The target is the molybdopterin synthase sulfur carrier subunit from Simkania.

Target sequence: MIKQIHIIYYALLRQERGVPEETVEFEKNTVRELFNMLKALHSFRLSESQIKVAVNSKVATWDTLLSEGDSVIFIPPVAGG

Starting antibody Fv, numbered sequentially along each chain: VH: EVQLQQSGAELVKAGASVKLSCPASGLDIILHAMHWVKQRPEQGLEWIGRILVNMGSVKFDPKFQGKATITADTSSNTAYLQLSSLTSEDTAVYYCARREKGGFAYWGQGTTLTVSS VL: DIQMTQSSSSFSVSLGDRVTITCKATEDVKKYLAWYQQKPGSAPRLLISGASNLNTGVPSRFSGSGSGKDYTLSITSLQTEDVATYYCQQIKSSILTFGGGTKLEIK

Backbone model:
Amino acid sequence: MIKQIHIIYYALLRQERGVPEETVEFEKNTVRELFNMLKALHSFRLSESQIKVAVNSKVATWDTLLSEGDSVIFIPPVAGG
Amino acid sequence: EVQLQQSGAELVKAGASVKLSCPASGLDIILHAMHWVKQRPEQGLEWIGRILVNMGSVKFDPKFQGKATITADTSSNTAYLQLSSLTSEDTAVYYCARREKGGFAYWGQGTTLTVSS
Amino acid sequence: DIQMTQSSSSFSVSLGDRVTITCKATEDVKKYLAWYQQKPGSAPRLLISGASNLNTGVPSRFSGSGSGKDYTLSITSLQTEDVATYYCQQIKSSILTFGGGTKLEIK
């Protein structure tokens, strides 16, 4: 089943993608699979080990299963600190 | 703004093939599936299938297996529907459509295909 | 595959009527259901998604309800511009299917 997923980008990912948020359709299941697709399409430089993820405003893991209409946030590290 | 500007009407002989186009603007066909729908004169809507380019994935209603081929050209942001071995049953309006918000929110204006004997 | 049945192919209606159109699925579609309006010579227009969510720009006299296998589209106070054919569609399965349509005609 194709799922419509809302994506929110922060920091370097927002800069690399060029938009703060977007909606995509994809047919696999996990946050990791979603990110790998996006990384390939947009040539993101960061890896999953450098990024935290949230789904529907809750902290999530890379193995979290996605459903139709889910909102996914990718949170890369901030400089300094 | 999303726009689906379908190709113009076609008149084609039975037994031939035809390729209908759906250029899109305001969306990237790599990121969003494109669906095709058939409507025969005075009849209901039939979902033919869809292409999802980012996954290399095409899905058809079994009724259209062997009849329909769905492809896309990402450089022109255009989806295509090819119909083979045309018969009078293929005479119809063909729509391309895009899903958003849980339904087909965007539709092309339709391409009328007439198959002559 | 999930089949969608609209029990009436047409209704004769009067302006101002409350009209209810039904749609039944062969399997639970879990509210992954849309309703469309189509007028002759035009592409379908999305009215309702998610069984009950009114699409932008659709008049509030339209509403959708249902769950499981049984869904309805309601039109209160029917207007002249509501004379059209109405289709349901399930998007639960990887193979999408439409109902056969219900045409409204003025008496």

All complexes described here are computer models, and the binding outcomes drawn from them are predictions rather than measurements.

## Variant 1: VH L52I

The substitution L52I falls in CDR-H2, where VH Leu52 rests against target Ile2, Glu25, Phe26 and Glu27. The variant ranks far lower than the starting design, which remains the reference, the design on which each new variant is built and judged. No reliable binding orientation emerges. Isoleucine is as hydrophobic as leucine but branches nearer the backbone, so this site probably selects for shape as well as nonpolar character.

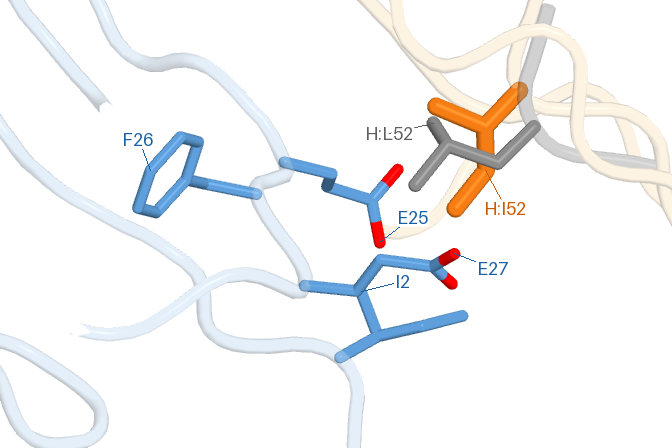
VH L52I beside target Ile2, Glu25, Phe26 and Glu27, with the old side chain in gray, the new one in orange and the target residues in blue. Dashes in these pictures mark polar contacts in a single prediction; a bond that most other predictions lack is treated as absent in the text.

## Variant 2: VH H32F and VL K92Y

VH His32, in CDR-H1, lies against target Thr23 and hydrogen-bonds to its backbone, while VL Lys92, in CDR-L3, only grazes target Met1. With H32F and K92Y together, predicted binding is essentially unchanged, and neither is kept. VH Phe32 spreads across target Thr23, Val24 and Glu25, VL Tyr92 remains marginal, and VH Arg99 gains a backbone hydrogen bond to target Gln4. The added contacts may simply offset the lost histidine bond.

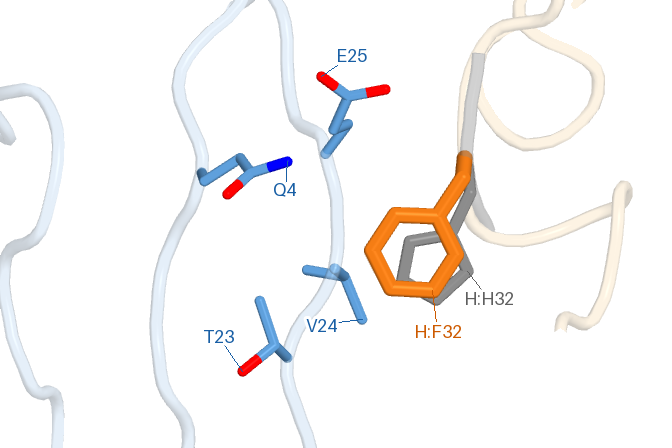
VH H32F with target Gln4, Thr23, Val24 and Glu25.

## Variant 3: VH M55N

M55N replaces a CDR-H2 methionine that lies along target Phe26, Glu27 and Lys28. The variant is predicted to bind more tightly and becomes the reference. VH Asn55 hydrogen-bonds to target Glu27, although VH His32 loses its bond to the backbone of target Thr23. A short amide that donates a hydrogen bond plausibly suits this charged stretch better than a flexible, nonpolar side chain.

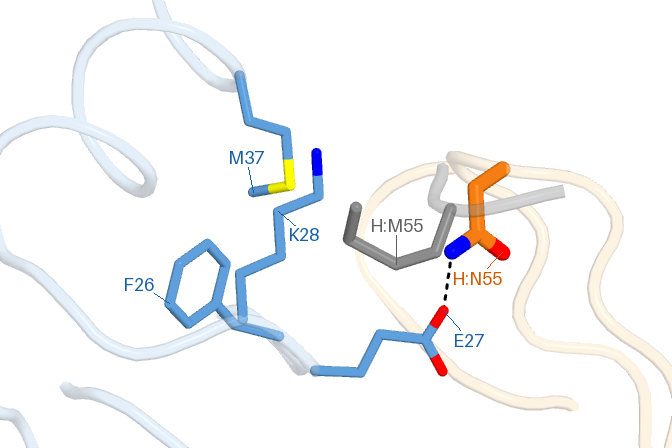
VH M55N with target Phe26, Glu27, Lys28 and Met37.

## Variant 4: VH S57F

S57F alters another CDR-H2 residue, VH Ser57, which hydrogen-bonds to target Glu27 in the starting model but only brushes it in the reference. This variant ranks lower and is set aside. VH Phe57 makes equally little contact, so the contacts offer no clear explanation. One possibility is that the ring finds no nonpolar partner while removing a hydroxyl able to reach the glutamate.

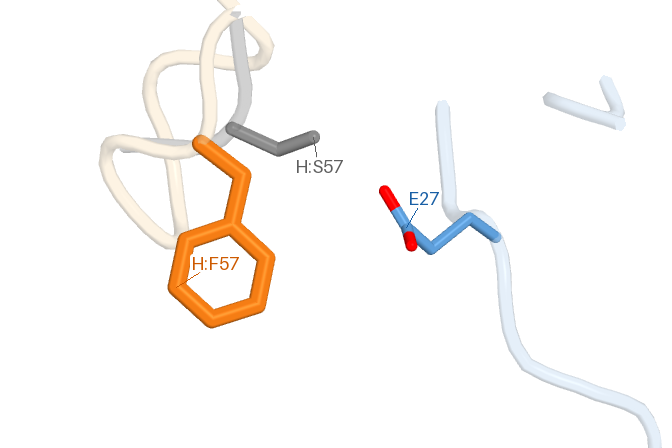
VH S57F near target Glu27.

## Variant 5: VH I30P and S57I

VH Ile30, in CDR-H1, leans on Leu41 in a target helix, and VH Ser57 sits at the fringe of target Glu27. Introducing I30P and S57I drops the design far down the ranking, and the reference stands. The variant cannot be placed on the target with confidence. Proline may distort CDR-H1, and isoleucine removes the hydroxyl at VH position 57, but their effects cannot be separated.

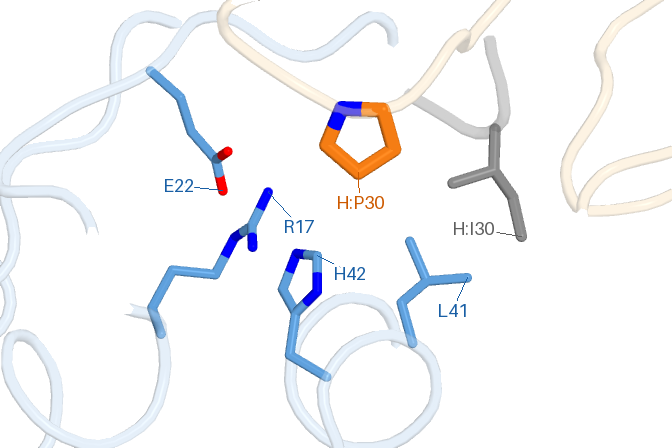
VH I30P, laid onto the earlier design's pose, with target Arg17, Glu22, Leu41 and His42.

## Variant 6: VH A33G

A33G removes the methyl group of VH Ala33, a CDR-H1 residue whose backbone hydrogen-bonds to target Glu25. The variant is predicted to bind far more weakly and is discarded. Its model yields no dependable complex. Glycine could in principle make the same bond, so the likelier cause is that its flexibility loosens the backbone presented to Glu25.

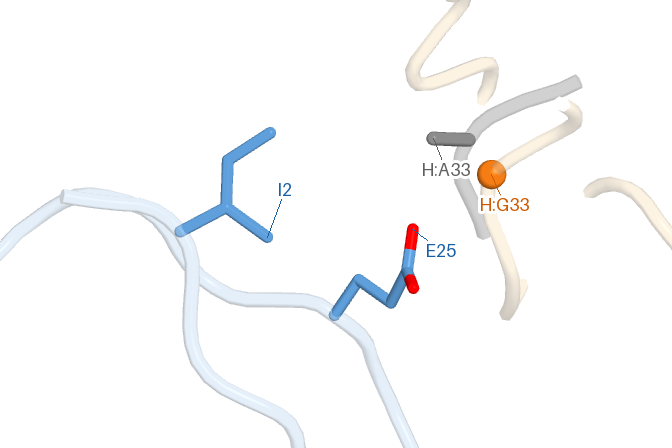
VH A33G with target Ile2 and Glu25.

## Variant 7: VL Y32F

Y32F removes the hydroxyl from VL Tyr32 in CDR-L1, which has no consistent target contact in the reference. The ranking hardly moves, and the substitution is not retained here. VL Phe32 settles against target Glu68 without evident benefit, suggesting that the hydroxyl matters little at this edge of the interface.

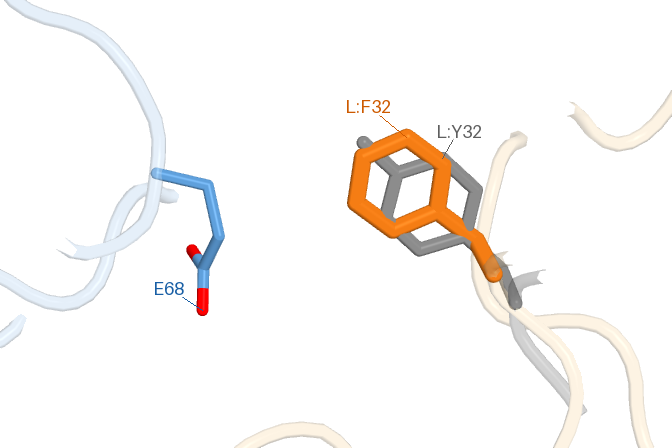
VL Y32F beside target Glu68.

## Variant 8: VH L31D and N54T

VH Leu31, in CDR-H1, contacts target Val24 and forms a main-chain hydrogen bond with target Glu25. VH Asn54, in CDR-H2, bonds to the backbone of that glutamate and touches target Met37 and Leu41. The combination of L31D and N54T ranks far lower and is dropped. No credible binding mode remains. Aspartate would bring negative charge near target Glu22 and Glu25, and the branched threonine may fit poorly against the helix, so either could be responsible.

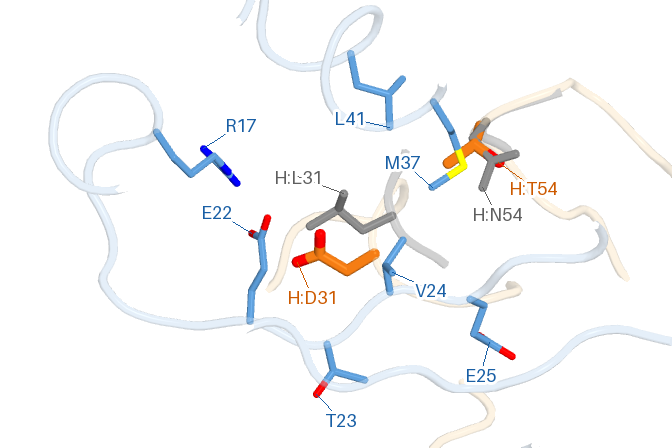
VH L31D and N54T, laid onto the earlier design's pose, with target Glu22, Val24, Glu25, Met37 and Leu41.

## Variant 9: VH R99K and E100N

In CDR-H3, VH Arg99 forms salt bridges with target Glu25 and Glu68, whereas VH Glu100 just reaches target Gln4. R99K and E100N leave predicted binding about where it was, and the reference is unchanged. VH Lys99 preserves the salt bridges, and VH Asn100 hydrogen-bonds to target Gln4. In this setting, positive charge at VH position 99 seems more important than which basic residue supplies it.

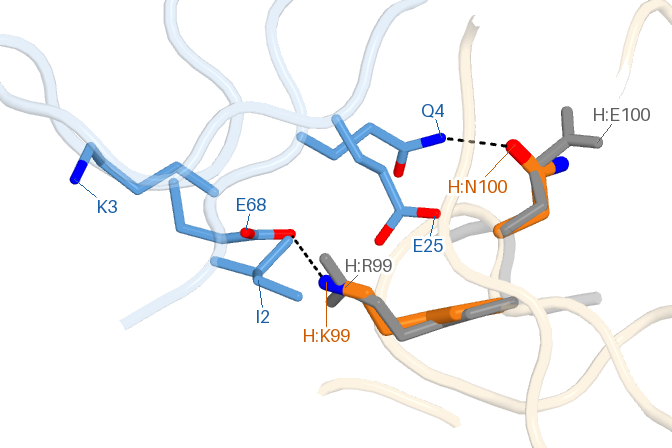
VH R99K and E100N with target Gln4, Glu25 and Glu68.

## Variant 10: VH L31I and N54G

L31I and N54G replace VH Leu31, which adjoins target Val24 and Glu25, and VH Asn54, which links the Glu25 backbone to target Met37 and Leu41. Much weaker binding is predicted, and neither substitution is kept. The model gives no trustworthy arrangement of the partners. Branching near the backbone at VH position 31 could disturb its main-chain bond, while glycine at VH position 54 leaves no side chain to meet the helix. The pair does not distinguish these explanations.

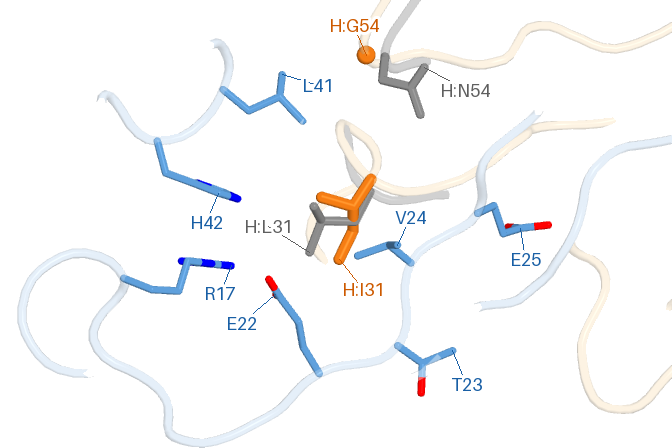
VH L31I and N54G with target Glu22, Val24, Glu25 and Leu41.

## Variant 11: VH L31K, H32F and N54S with VL Y32F

Here VH L31K, H32F and N54S accompany VL Y32F. In the reference, VH Leu31 engages target Val24 and Glu25, VH His32 skims target Thr23 and Glu25, and VH Asn54 meets the Glu25 backbone, Met37 and Leu41. VL Tyr32 has no lasting partner. The variant ranks higher, and all four substitutions pass into the new reference.

VH Lys31 keeps the Val24 contact and the main-chain bond to Glu25, and adds a salt bridge to target Glu22, despite the nearby positive charge of target Arg17. VH Phe32 lies against target Thr23 and Glu25, VH Ser54 retains only the contact with target Leu41, and VL Phe32 has no steady partner. Lysine plausibly suits its site because its hydrocarbon stem can stand in for leucine while its tip reaches an acid. With four simultaneous changes, however, none can be assigned the gain.

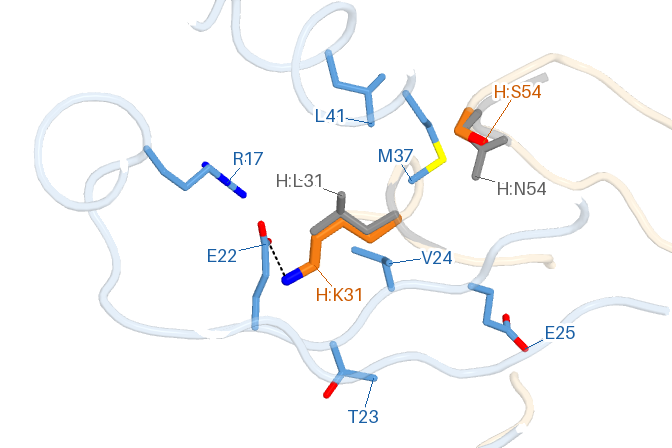
VH L31K and N54S with target Arg17, Glu22, Val24, Glu25 and Leu41.

## Variant 12: VH F32W, L52A, S57W and R99K

F32W, L52A, S57W and R99K involve all three VH binding loops. Beforehand, VH Phe32 covers target Thr23 and Glu25, VH Leu52 contacts target Ile2, Glu25 and Glu27, VH Ser57 grazes Glu27, and VH Arg99 pairs with target Glu25 and Glu68. The variant falls far below the reference and is not carried forward. Its position on the target is uncertain. Lysine was tolerated in variant 9, so the shortened side chain at VH position 52 and the bulky tryptophans are likelier causes.

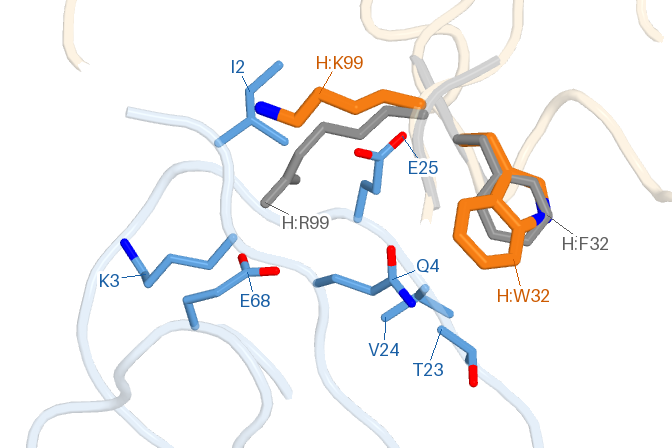
VH R99K and F32W, laid onto the earlier design's pose, with target Thr23, Val24, Glu25 and Glu68.

## Variant 13: VH I30A, K31D, S57T and R99E

I30A shortens the residue touching target Leu41, and S57T modifies the one bordering target Glu27. K31D and R99E replace the salt-bridge partners of target Glu22 and of target Glu25 and Glu68, respectively. This design is predicted to bind far more weakly, so the reference holds. No convincing complex is obtained. Repulsion from the target's glutamates is a natural explanation for the loss, although the other two substitutions may contribute.

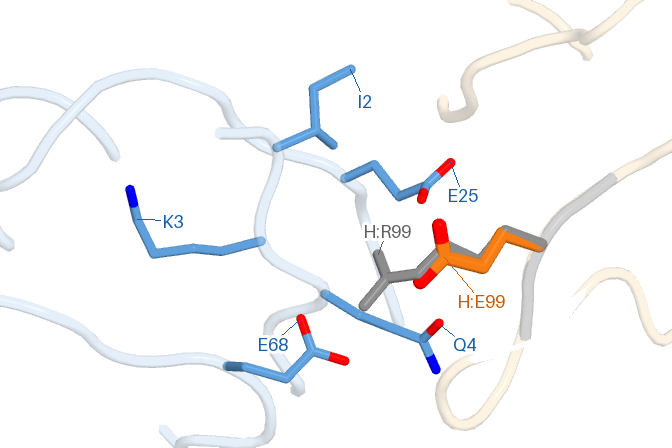
VH R99E, laid onto the earlier design's pose, with target Gln4, Glu25 and Glu68.

## Variant 14: VH R50K, N55K and K101V with VL I91T

This variant combines VH R50K, N55K and K101V with VL I91T. In CDR-H2, VH Arg50 rests on target Ile2 and VH Asn55 hydrogen-bonds to target Glu27. VH Lys101, in CDR-H3, makes a backbone hydrogen bond to target Gln4, and VL Ile91, in CDR-L3, lightly touches target Met1. The result ranks far lower and is rejected. Without a reliable model of the complex, the cause is unresolved, but placing lysine near Glu27 evidently does not guarantee a gain.

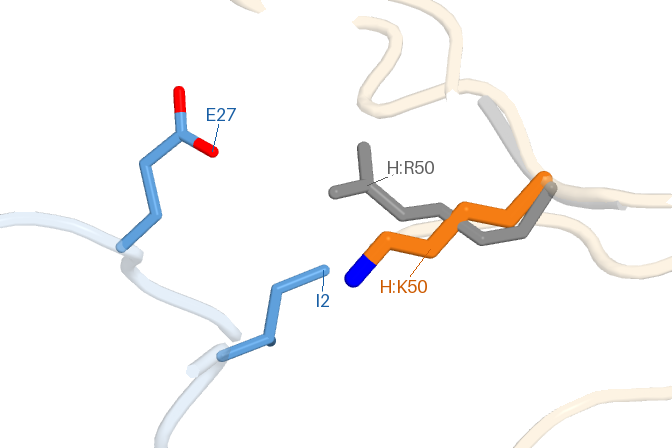
VH R50K, laid onto the earlier design's pose, with target Ile2 and Glu27.

## Variant 15: VH E100K and G102L

E100K and G102L alter two CDR-H3 residues with little contact: VH Glu100 brushes target Gln4, and VH Gly102 brushes target Glu68. Tighter binding is predicted, and the variant becomes the reference. VH Leu102 now rests against Glu68, while VH Lys100 remains peripheral to Gln4. The leucine may fill space that glycine left empty, and the charge reversal may favor approach to an acidic surface. Neither effect is tested alone.

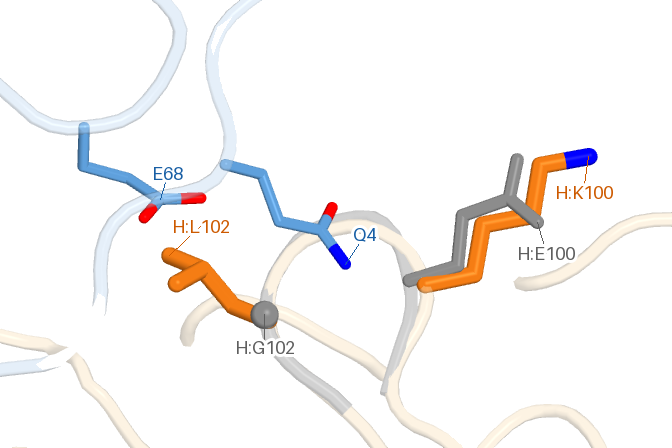
VH G102L and E100K with target Gln4 and Glu68.

## Variant 16: VL S94K

S94K places lysine in CDR-L3, where VL Ser94 has no persistent contact with the target. The variant ranks level with the reference and is not adopted. VL Lys94 only skims target Met1 and forms no salt bridge, which probably explains why the added charge brings no benefit.

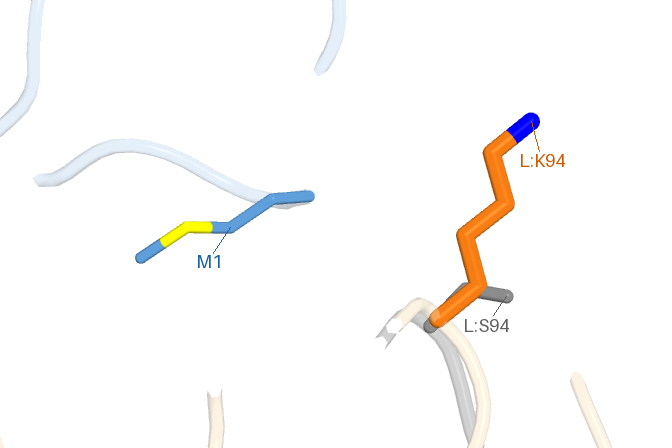
VL S94K near target Met1.

## Variant 17: VH I30L and K31L

I30L and K31L change neighboring CDR-H1 residues. VH Ile30 contacts target Leu41, while VH Lys31 lies near target Arg17, pairs with Glu22, touches Val24 and bonds to the Glu25 main chain. The variant is predicted to bind more weakly, leaving the reference in place. The leucines preserve the Leu41, Val24 and Glu25 contacts, and VL Phe32 gains contact with target Glu68, but the Glu22 salt bridge disappears. This suggests that the bridge outweighs any repulsion from Arg17, though I30L may share responsibility.

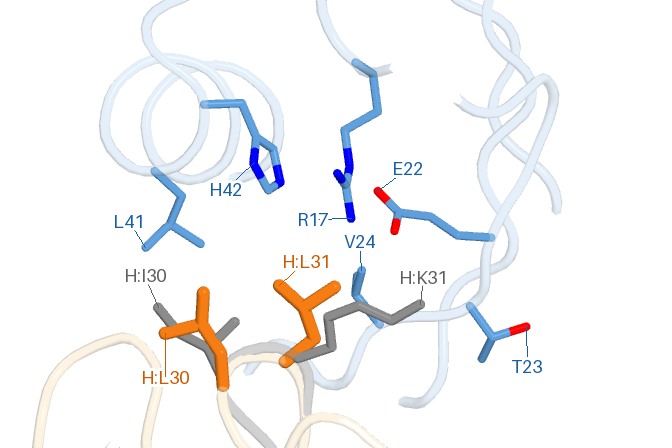
VH K31L and I30L with target Arg17, Glu22, Val24 and Leu41.

## The final design and the target's preferences

The best design is variant 15, which ranks far higher than the start and has a confidently modeled interface. It carries VH L31K, H32F, N54S, M55N, E100K and G102L, together with VL Y32F.

Final sequence: VH: EVQLQQSGAELVKAGASVKLSCPASGLDIIKFAMHWVKQRPEQGLEWIGRILVSNGSVKFDPKFQGKATITADTSSNTAYLQLSSLTSEDTAVYYCARRKKLGFAYWGQGTTLTVSS VL: DIQMTQSSSSFSVSLGDRVTITCKATEDVKKFLAWYQQKPGSAPRLLISGASNLNTGVPSRFSGSGSGKDYTLSITSLQTEDVATYYCQQIKSSILTFGGGTKLEIK

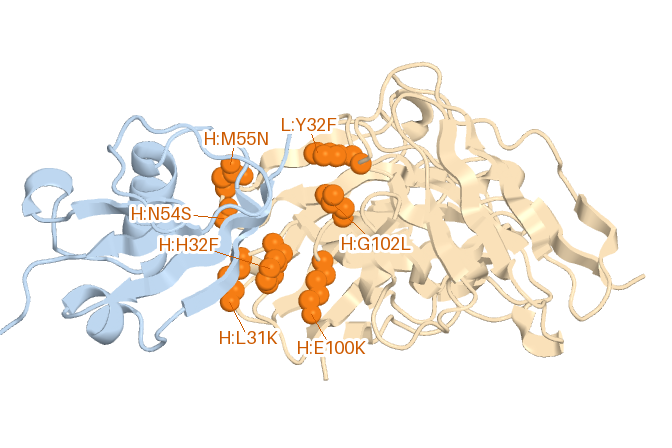
The final complex, with the target in pale blue, the binder in pale orange and the side chains that differ from the start as orange spheres.

The predictions favor a binder that reads the target strand from Glu22 to Glu25 and the acidic loop residues Glu27 and Glu68, almost entirely through VH. Positive side chains belong where they reach a glutamate: VH Lys31 at Glu22, VH Arg50 at Glu27, and VH Arg99, or possibly lysine, at Glu25 and Glu68. Small hydrogen-bond donors, VH Asn55 and Ser57, also suit Glu27. Backbone bonds tie VH Lys31 and Ala33 to target Glu25, and VH Arg99 and Lys101 to target Gln4.

The favored nonpolar contacts are shape-dependent. VH Leu52 sits against target Ile2, Glu25 and Glu27, VH Ile30 meets target Leu41 alongside the small VH Ser54, VH Phe32 covers target Thr23 and Glu25, and VH Leu102 meets target Glu68.

The clearest changes to avoid are isoleucine at VH position 52, glycine at 33 and phenylalanine at 57, each predicted to weaken binding on its own. Acidic residues at VH positions 31 and 99, proline at 30, and threonine or glycine at 54 also appear unfavorable, though only combined substitutions support this. The VL substitutions tried show no clear benefit of their own, so the predictions favor preserving the VH loop geometry and matching its side chains to the target's glutamates.